User: The target is a DUF2283 domain-containing protein from unclassified Candidatus Bathyarchaeota, or possibly one domain of it: MAKAKVRMAINPFVAVERALAKAEGKIVAKRISFIDYDEEADVLYVKFKHSKVVDHESLDENGMILASLNEDGEVIGLIIMEASSLVK

The starting design is a 63-residue minibinder: RPSEFFRKIRSGNLTEEDFRSASRIFSEIWEEVIEEGGDEDIEEFLDAMSDFLRLFLERLRRR

Predicted starting complex, target first:
Amino acid sequence: MAKAKVRMAINPFVAVERALAKAEGKIVAKRISFIDYDEEADVLYVKFKHSKVVDHESLDENGMILASLNEDGEVIGLIIMEASSLVK
Amino acid sequence: RPSEFFRKIRSGNLTEEDFRSASRIFSEIWEEVIEEGGDEDIEEFLDAMSDFLRLFLERLRRR
């Protein structure tokens, strides 16, 4: 299993850095185990832990940055919408 | 060189200039990774990115 899809159309570092800054510390930094960019939807998917997602929680006022939660309420990933607009 | 910057991150020994330069440095490394990289290079990039973001968020909470 590759930990990320190679040859993403956007720089994942810039997108995640800016998304976390917009979240203003609502999420503790976690190790990224997988990252994938859906170019058609312009959505960057980040996984911290390989676990079932059962819910989502918005981290920003506009609902563009979502935390993915498992059954235990642990944040196990991020969904970053309009990711290309963040890297501009 | 990417390994030198990654070493600074792992040691937690980052200067203000390092934080200002991080976006450019990671962008340059990403360009190399997508041209030459295999799974191990991507893994190293994600590990360094994860470590840096931990330090970055820690700095934001302090001010």

Where do they meet?

Advisor: The binder's second and third helices lie against a target helix carrying Phe13, Val16, Glu17 and Leu20, and against nearby loop residues, including Asn11, Ala29, Arg31 and Ile32. All structures and binding changes here are computed, not measured in the lab.

User: Is the variant with binder edits S50L and R61K worse at binding than the starting design?

Advisor: Yes, it is predicted to be worse. In the third helix, Ser50 and Arg61 originally hydrogen-bond to the target backbone at Ile32 and Gly25. Leucine's side chain cannot form such a bond, which may matter, but the variant has no reliable pose and the edits cannot be separated.

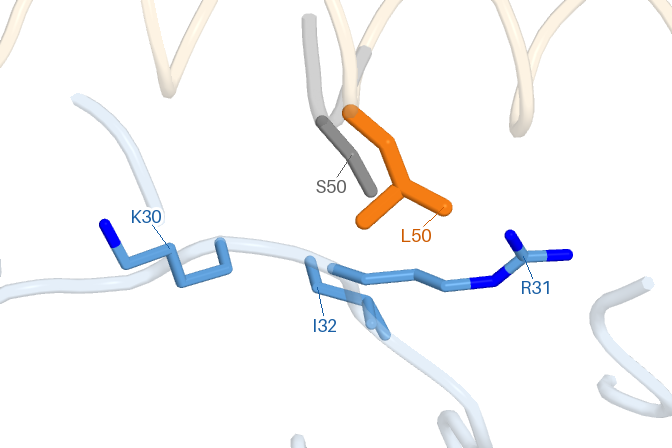
S50L beside target Lys30, Arg31 and Ile32, with the old side chain gray, the new one orange and target residues blue. The close-ups each come from a single predicted structure, whose polar contacts are dashed; a bond that most other predictions lack is treated as absent in the text.

User: Do D39L and L46K together impair binding?

Advisor: Yes, predicted binding is impaired, and the binder's placement becomes uncertain. Asp39 has no steady contact to lose, whereas Leu46, in the third helix, rests on the target's Ile35. A charged lysine probably suits that hydrophobic neighbor poorly.

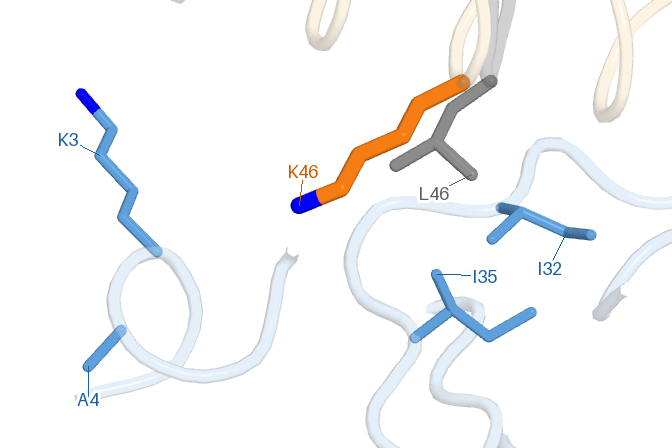
L46K near target Ala4, Ile32 and Ile35.

User: Label E35M with L46K as gain, loss or neutral.

Advisor: A predicted loss, again without a dependable pose. The binder's Glu35, in the second helix, has no regular partner on the target. Two losses sharing Lys46 cast suspicion on replacing Leu46, though neither isolates that edit.

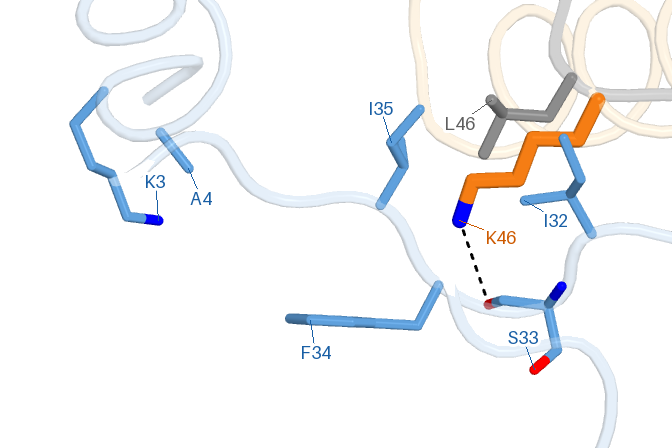
L46K with target Ile32, Phe34 and Ile35.

User: What's the likely effect of D39V with R61K?

Advisor: Likely no real change, so the starting design stays. Val39 makes no lasting contact, and Lys61 drops the hydrogen bond to target Gly25. Binder residues 22 and 23 gain contact with target Phe13, while Met49 leaves target Ile32. The Gly25 bond appears dispensable, which points toward S50L as the cause of the first loss.

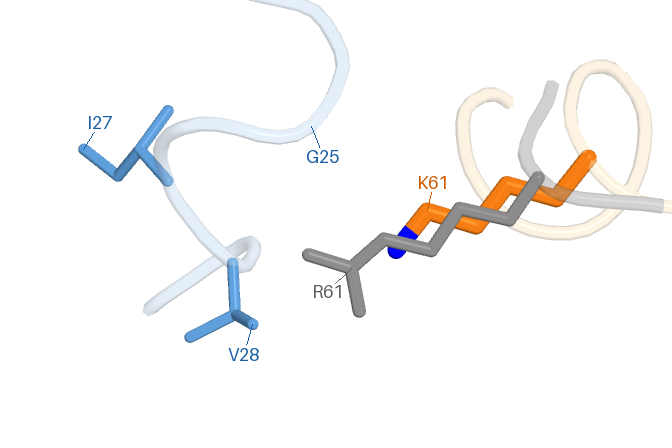
R61K beside target Gly25, Ile27 and Val28.

User: What happens to binding if we go with R54H?

Advisor: Nothing really; predicted binding is roughly unchanged, and the edit is not kept. Arg54 in the third helix touches target Ala29, while histidine touches Arg31 instead. The binder's Asp47 loses its salt bridge to Arg31, but backbone hydrogen bonds form from binder Val33 and Gly37 to target Arg7, perhaps compensating.

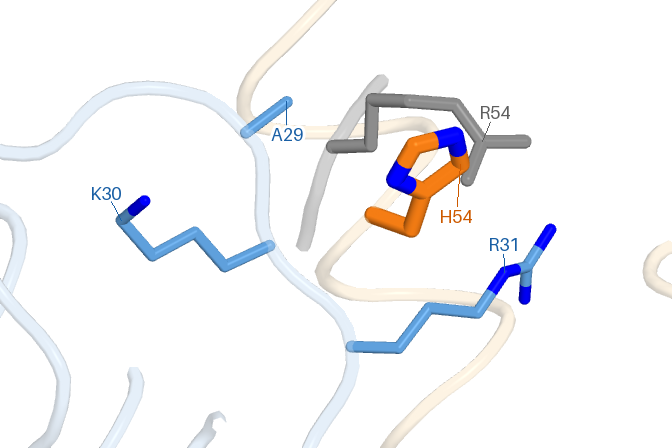
R54H next to target Ala29, Lys30 and Arg31.

User: Is the effect of M49L with S50W on affinity positive, negative or null?

Advisor: Negative in the prediction, with no clear binding arrangement. Met49 normally nestles among target Pro12, Phe13, Val16 and Ile32. Branched leucine may fit there less well, or tryptophan may be awkward where Ser50 bonds to the target backbone.

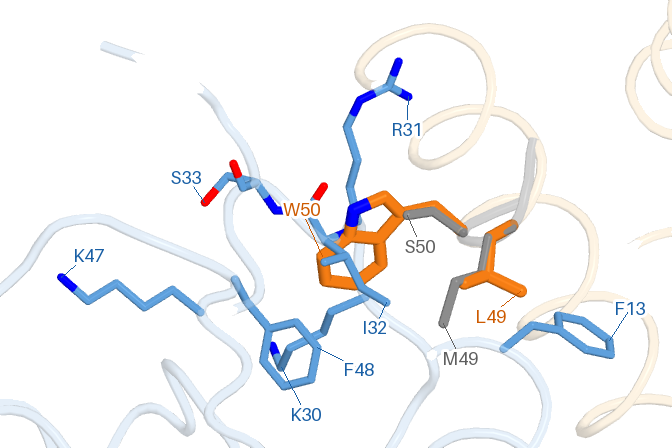
M49L and S50W laid onto the earlier design's pose, near target Phe13, Arg31 and Ile32.

User: Is the L46M variant worse at binding than the best design so far?

Advisor: Yes, it is computed to be worse, and its pose is unresolved. This single edit removes the leucine that meets target Ile35. Methionine is also hydrophobic, so together with the lysine variants this suggests that leucine's compact, branched shape matters.

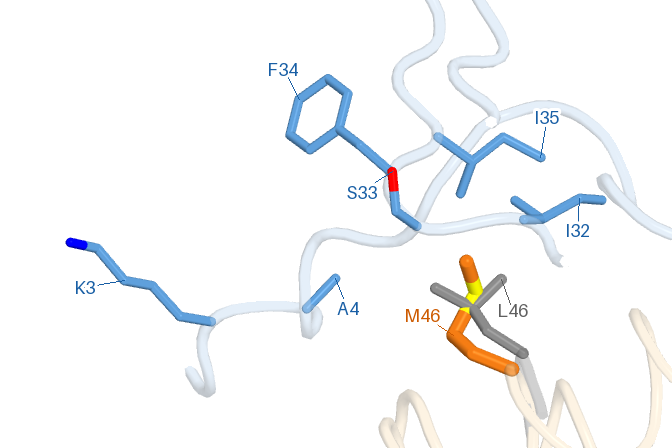
L46M near target Ile32, Phe34 and Ile35.

User: Does F26H with E43D impair binding?

Advisor: Yes, modelled binding is impaired, and no trustworthy pose emerges. Phe26 in the second helix lies against target Phe13, whereas Glu43 has no consistent contact. The smaller, more polar histidine may cover that aromatic ring poorly, although aspartate could also weaken the third helix.

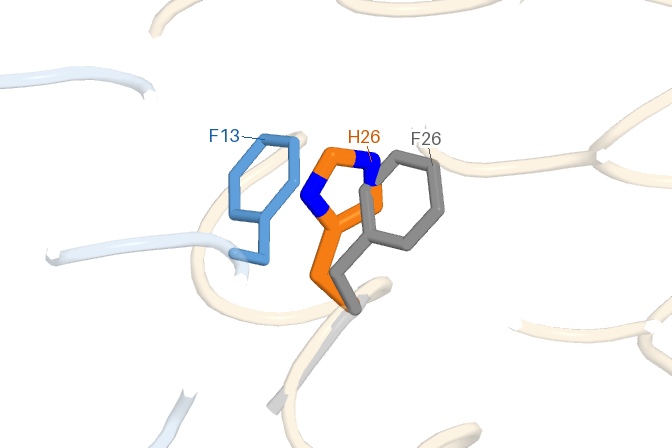
F26H laid onto the earlier design's pose, beside target Phe13.

User: Gain, loss or neutral for M49Q with F56M?

Advisor: An expected loss, with the docking left uncertain. Glutamine puts a polar amide where Met49 contacts the target's hydrophobic cluster, and Met56 removes a ring that rests on target Glu17 farther along the third helix. Either could be responsible.

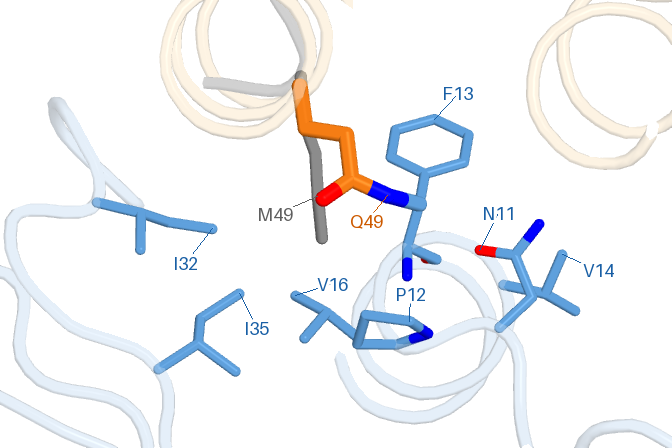
M49Q among target Pro12, Phe13, Val16 and Ile32.

User: What's the likely effect of I34E with S50A?

Advisor: Likely a loss in binding, with no well-defined complex. Ile34 in the second helix only grazes target Arg7, and the opposite charge of glutamate brings no evident rescue. Alanine removes Ser50's hydroxyl, so losing the bond to target Ile32 is one possible cause.

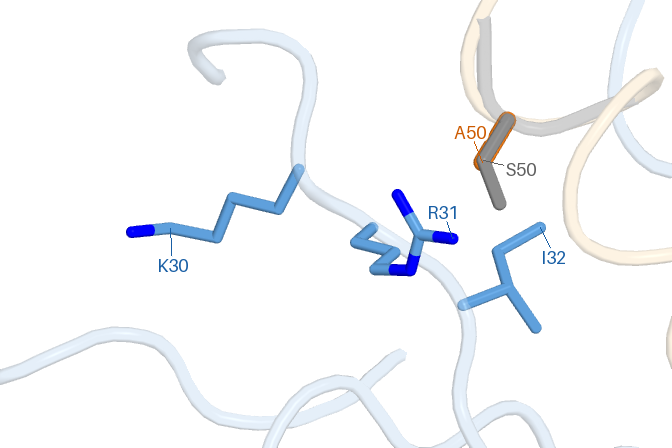
S50A laid onto the earlier design's pose, near target Lys30, Arg31 and Ile32.

User: What happens to binding with F52Y?

Advisor: It is predicted to improve, making this the best design so far. Tyrosine keeps the third helix's ring contact with target Phe13 and adds a hydrogen bond to Glu17. Binder Phe56 and Leu60 also reach target Ala21, and Arg61 bonds to the backbone of Ile27. The hydroxyl seems to satisfy a polar neighbor without sacrificing aromatic packing.

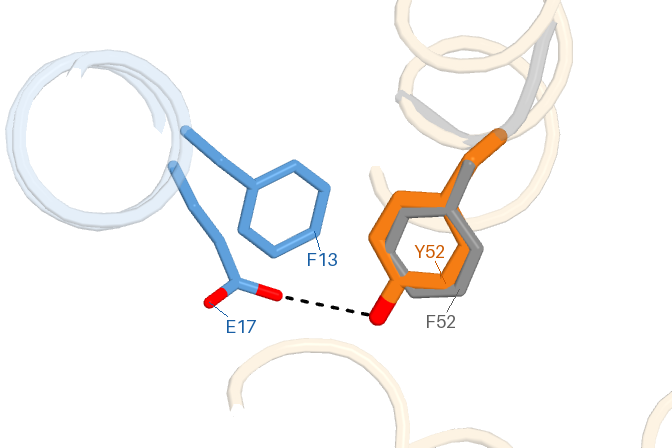
F52Y beside target Phe13 and Glu17.

User: Building on Tyr52, is the effect of R54M with L57K positive, negative or null?

Advisor: Negative, according to the prediction. Met54 moves from target Ala29 to Lys30 and Arg31. Lys57 bonds to the target's Ile27 backbone and touches Val28 and Ala29, but gives up leucine's contact with Leu20. The Tyr52 bond to Glu17 and the Asp47 bridge to Arg31 also disappear. Those losses apparently outweigh the new contacts.

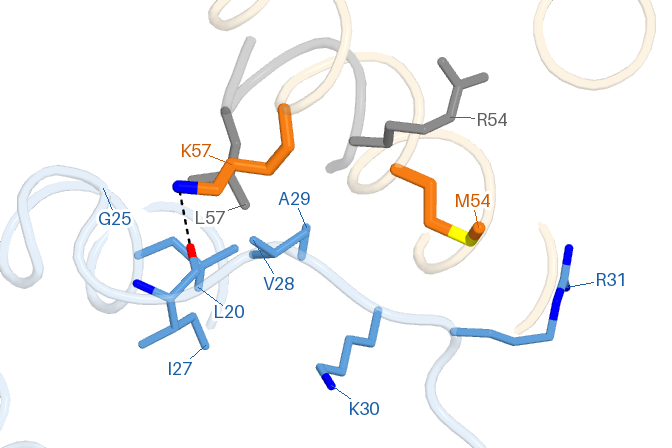
R54M and L57K near target Leu20, Ile27, Ala29 and Arg31.

User: Is the D47K and F56L variant worse than the best design so far?

Advisor: Yes, far worse in the prediction, and the binder finds no convincing position. Lys47 replaces a salt-bridge partner of target Arg31 with a like charge, while Leu56 removes the ring covering target Glu17 and Ala21. Repulsion and reduced packing could both contribute.

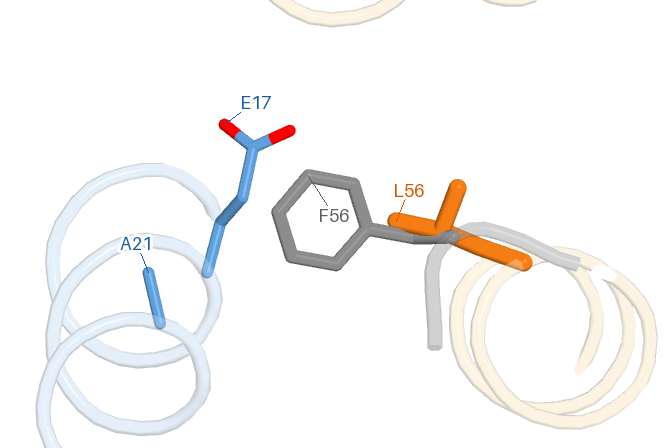
F56L next to target Glu17 and Ala21.

User: Do S23E and D39E impair binding?

Advisor: No, they improve predicted binding, and both are carried forward. Ser23 in the second helix only brushes the target. Glu23 leans on target Val14 and forms a salt bridge with Arg18, despite sitting near the like-charged Glu17. Glu39 has no steady contact, so Glu23 is the likelier contributor, though it is not tested alone.

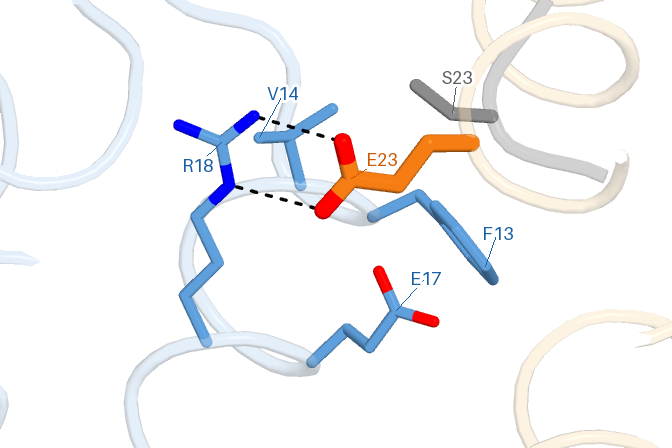
S23E with target Phe13, Val14, Glu17 and Arg18.

User: How would you label A22V with E23R: gain, loss or neutral?

Advisor: A computed loss. Val22 makes fuller contact with target Phe13 than alanine does. Arg23 keeps the Val14 contact but reverses the charges, pairing with target Glu17 while facing Arg18. Pairing with Arg18 may be more useful, perhaps because Tyr52 already engages Glu17, but the valine could also be at fault.

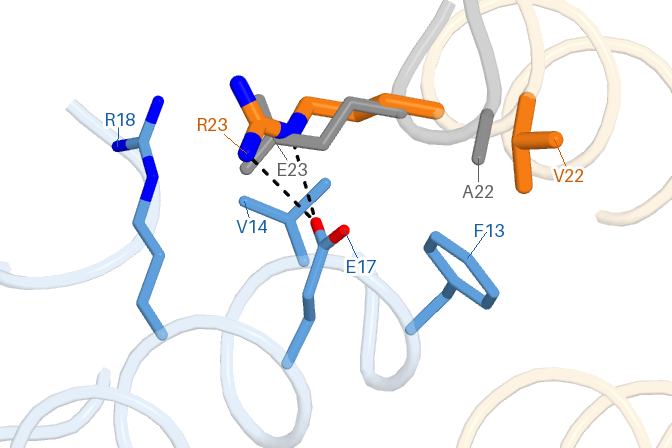
A22V and E23R near target Phe13, Val14, Glu17 and Arg18.

User: What's the likely effect of R54H with L60F?

Advisor: Likely a large loss in binding. His54 settles against target Ala29, which arginine now only skims. Near the end of the third helix, Leu60 lightly touches target Leu20, Ala21 and Gly25, while phenylalanine retains only the faint Gly25 contact. R54H was neutral earlier, making L60F the stronger suspect, but these small contact changes do not explain so large a drop.

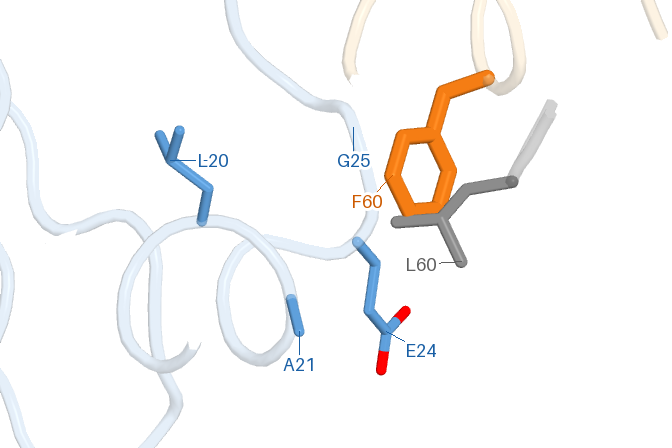
L60F beside target Leu20, Ala21 and Gly25.

User: What happens if we go with M49F and S50Y?

Advisor: Predicted binding improves, and this becomes the best design so far. Phe49 keeps methionine's contacts with target Phe13, Val16 and Ile32, though not Pro12. Tyr50 trades serine's bond to the Ile32 backbone for packing along Ala29, Lys30 and Arg31.

The pose shifts too: binder Trp30 takes over from Phe26 on target Phe13, and binder Glu31 and Glu35 form salt bridges with target Arg7. Serine's bond is therefore replaceable, and the earlier losses at these positions may reflect the particular shapes or pairings tried. Neither edit can take the credit alone.

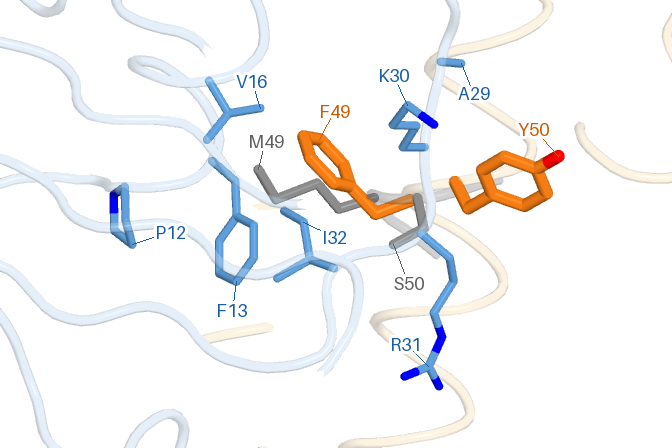
M49F and S50Y against target Phe13, Val16, Ala29, Arg31 and Ile32.

User: Is the effect of I34V with Y52F on affinity positive, negative or null?

Advisor: Strongly negative in the prediction. Ile34 now contacts target Lys5 and Arg7, but the shorter valine reaches only Lys5. Phe52 still touches target Glu17 but cannot hydrogen-bond to it. Binder Gly37 also loses its backbone bond to Lys5, and Leu53 leaves Glu17. This fits the earlier benefit of the tyrosine hydroxyl, although valine may share the blame.

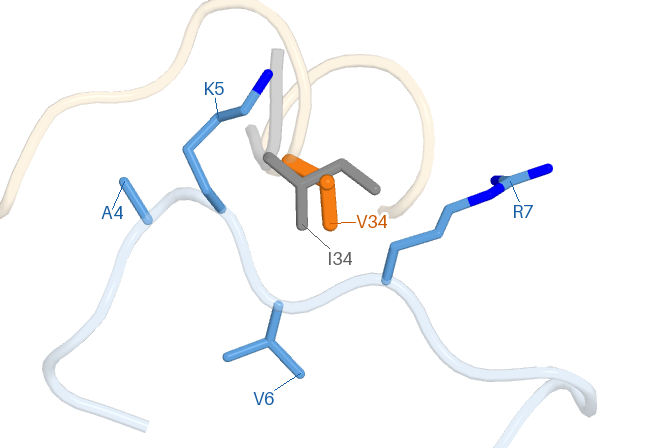
I34V near target Ala4, Lys5 and Arg7.

User: Which design is best overall?

Advisor: The one carrying S23E, D39E, M49F, S50Y and F52Y: RPSEFFRKIRSGNLTEEDFRSAERIFSEIWEEVIEEGGEEDIEEFLDAFYDYLRLFLERLRRR

Its predicted binding is far better than that of the starting design, and its interface is modelled with confidence.

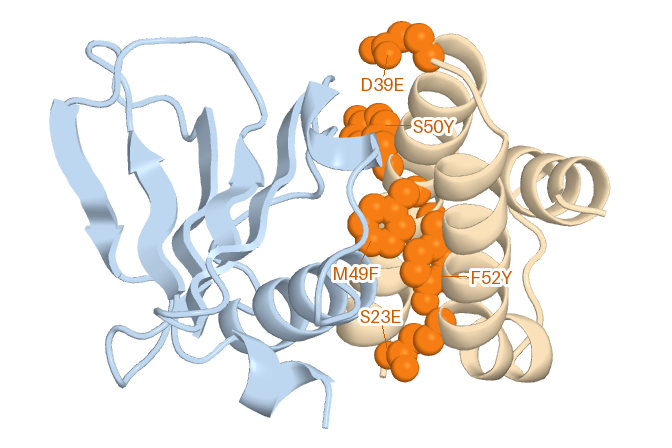
The whole final complex, with the target pale blue, the binder pale orange and side chains that differ from the start as orange spheres.

User: What does this target want from a binder?

Advisor: The predictions favor hydrophobic cover for target Phe13, Val16, Leu20 and Ile32, supplied by binder Trp30, Phe45, Leu46, Phe49, Leu53 and Leu57. They favor Phe49 paired with Tyr50 along the target loop, and Phe56 and Leu60 over target Ala21. Tyrosine at 52 has the clearest single-edit support, with its hydroxyl reaching target Glu17.

Around that core, they favor acidic side chains facing the target's arginines: Glu23 for Arg18, Glu31 and Glu35 for Arg7, and Glu43 and Asp47 for Arg31. Ile34 adds packing against target Lys5 and Arg7, while position 39 appears to contribute little directly.

The predictions argue against replacing Leu46, even with methionine. More tentatively, since these edits came in pairs, they disfavor positive charge at 23, 47 or 57, glutamine at 49, smaller side chains at 34 or 56, and phenylalanine at 60.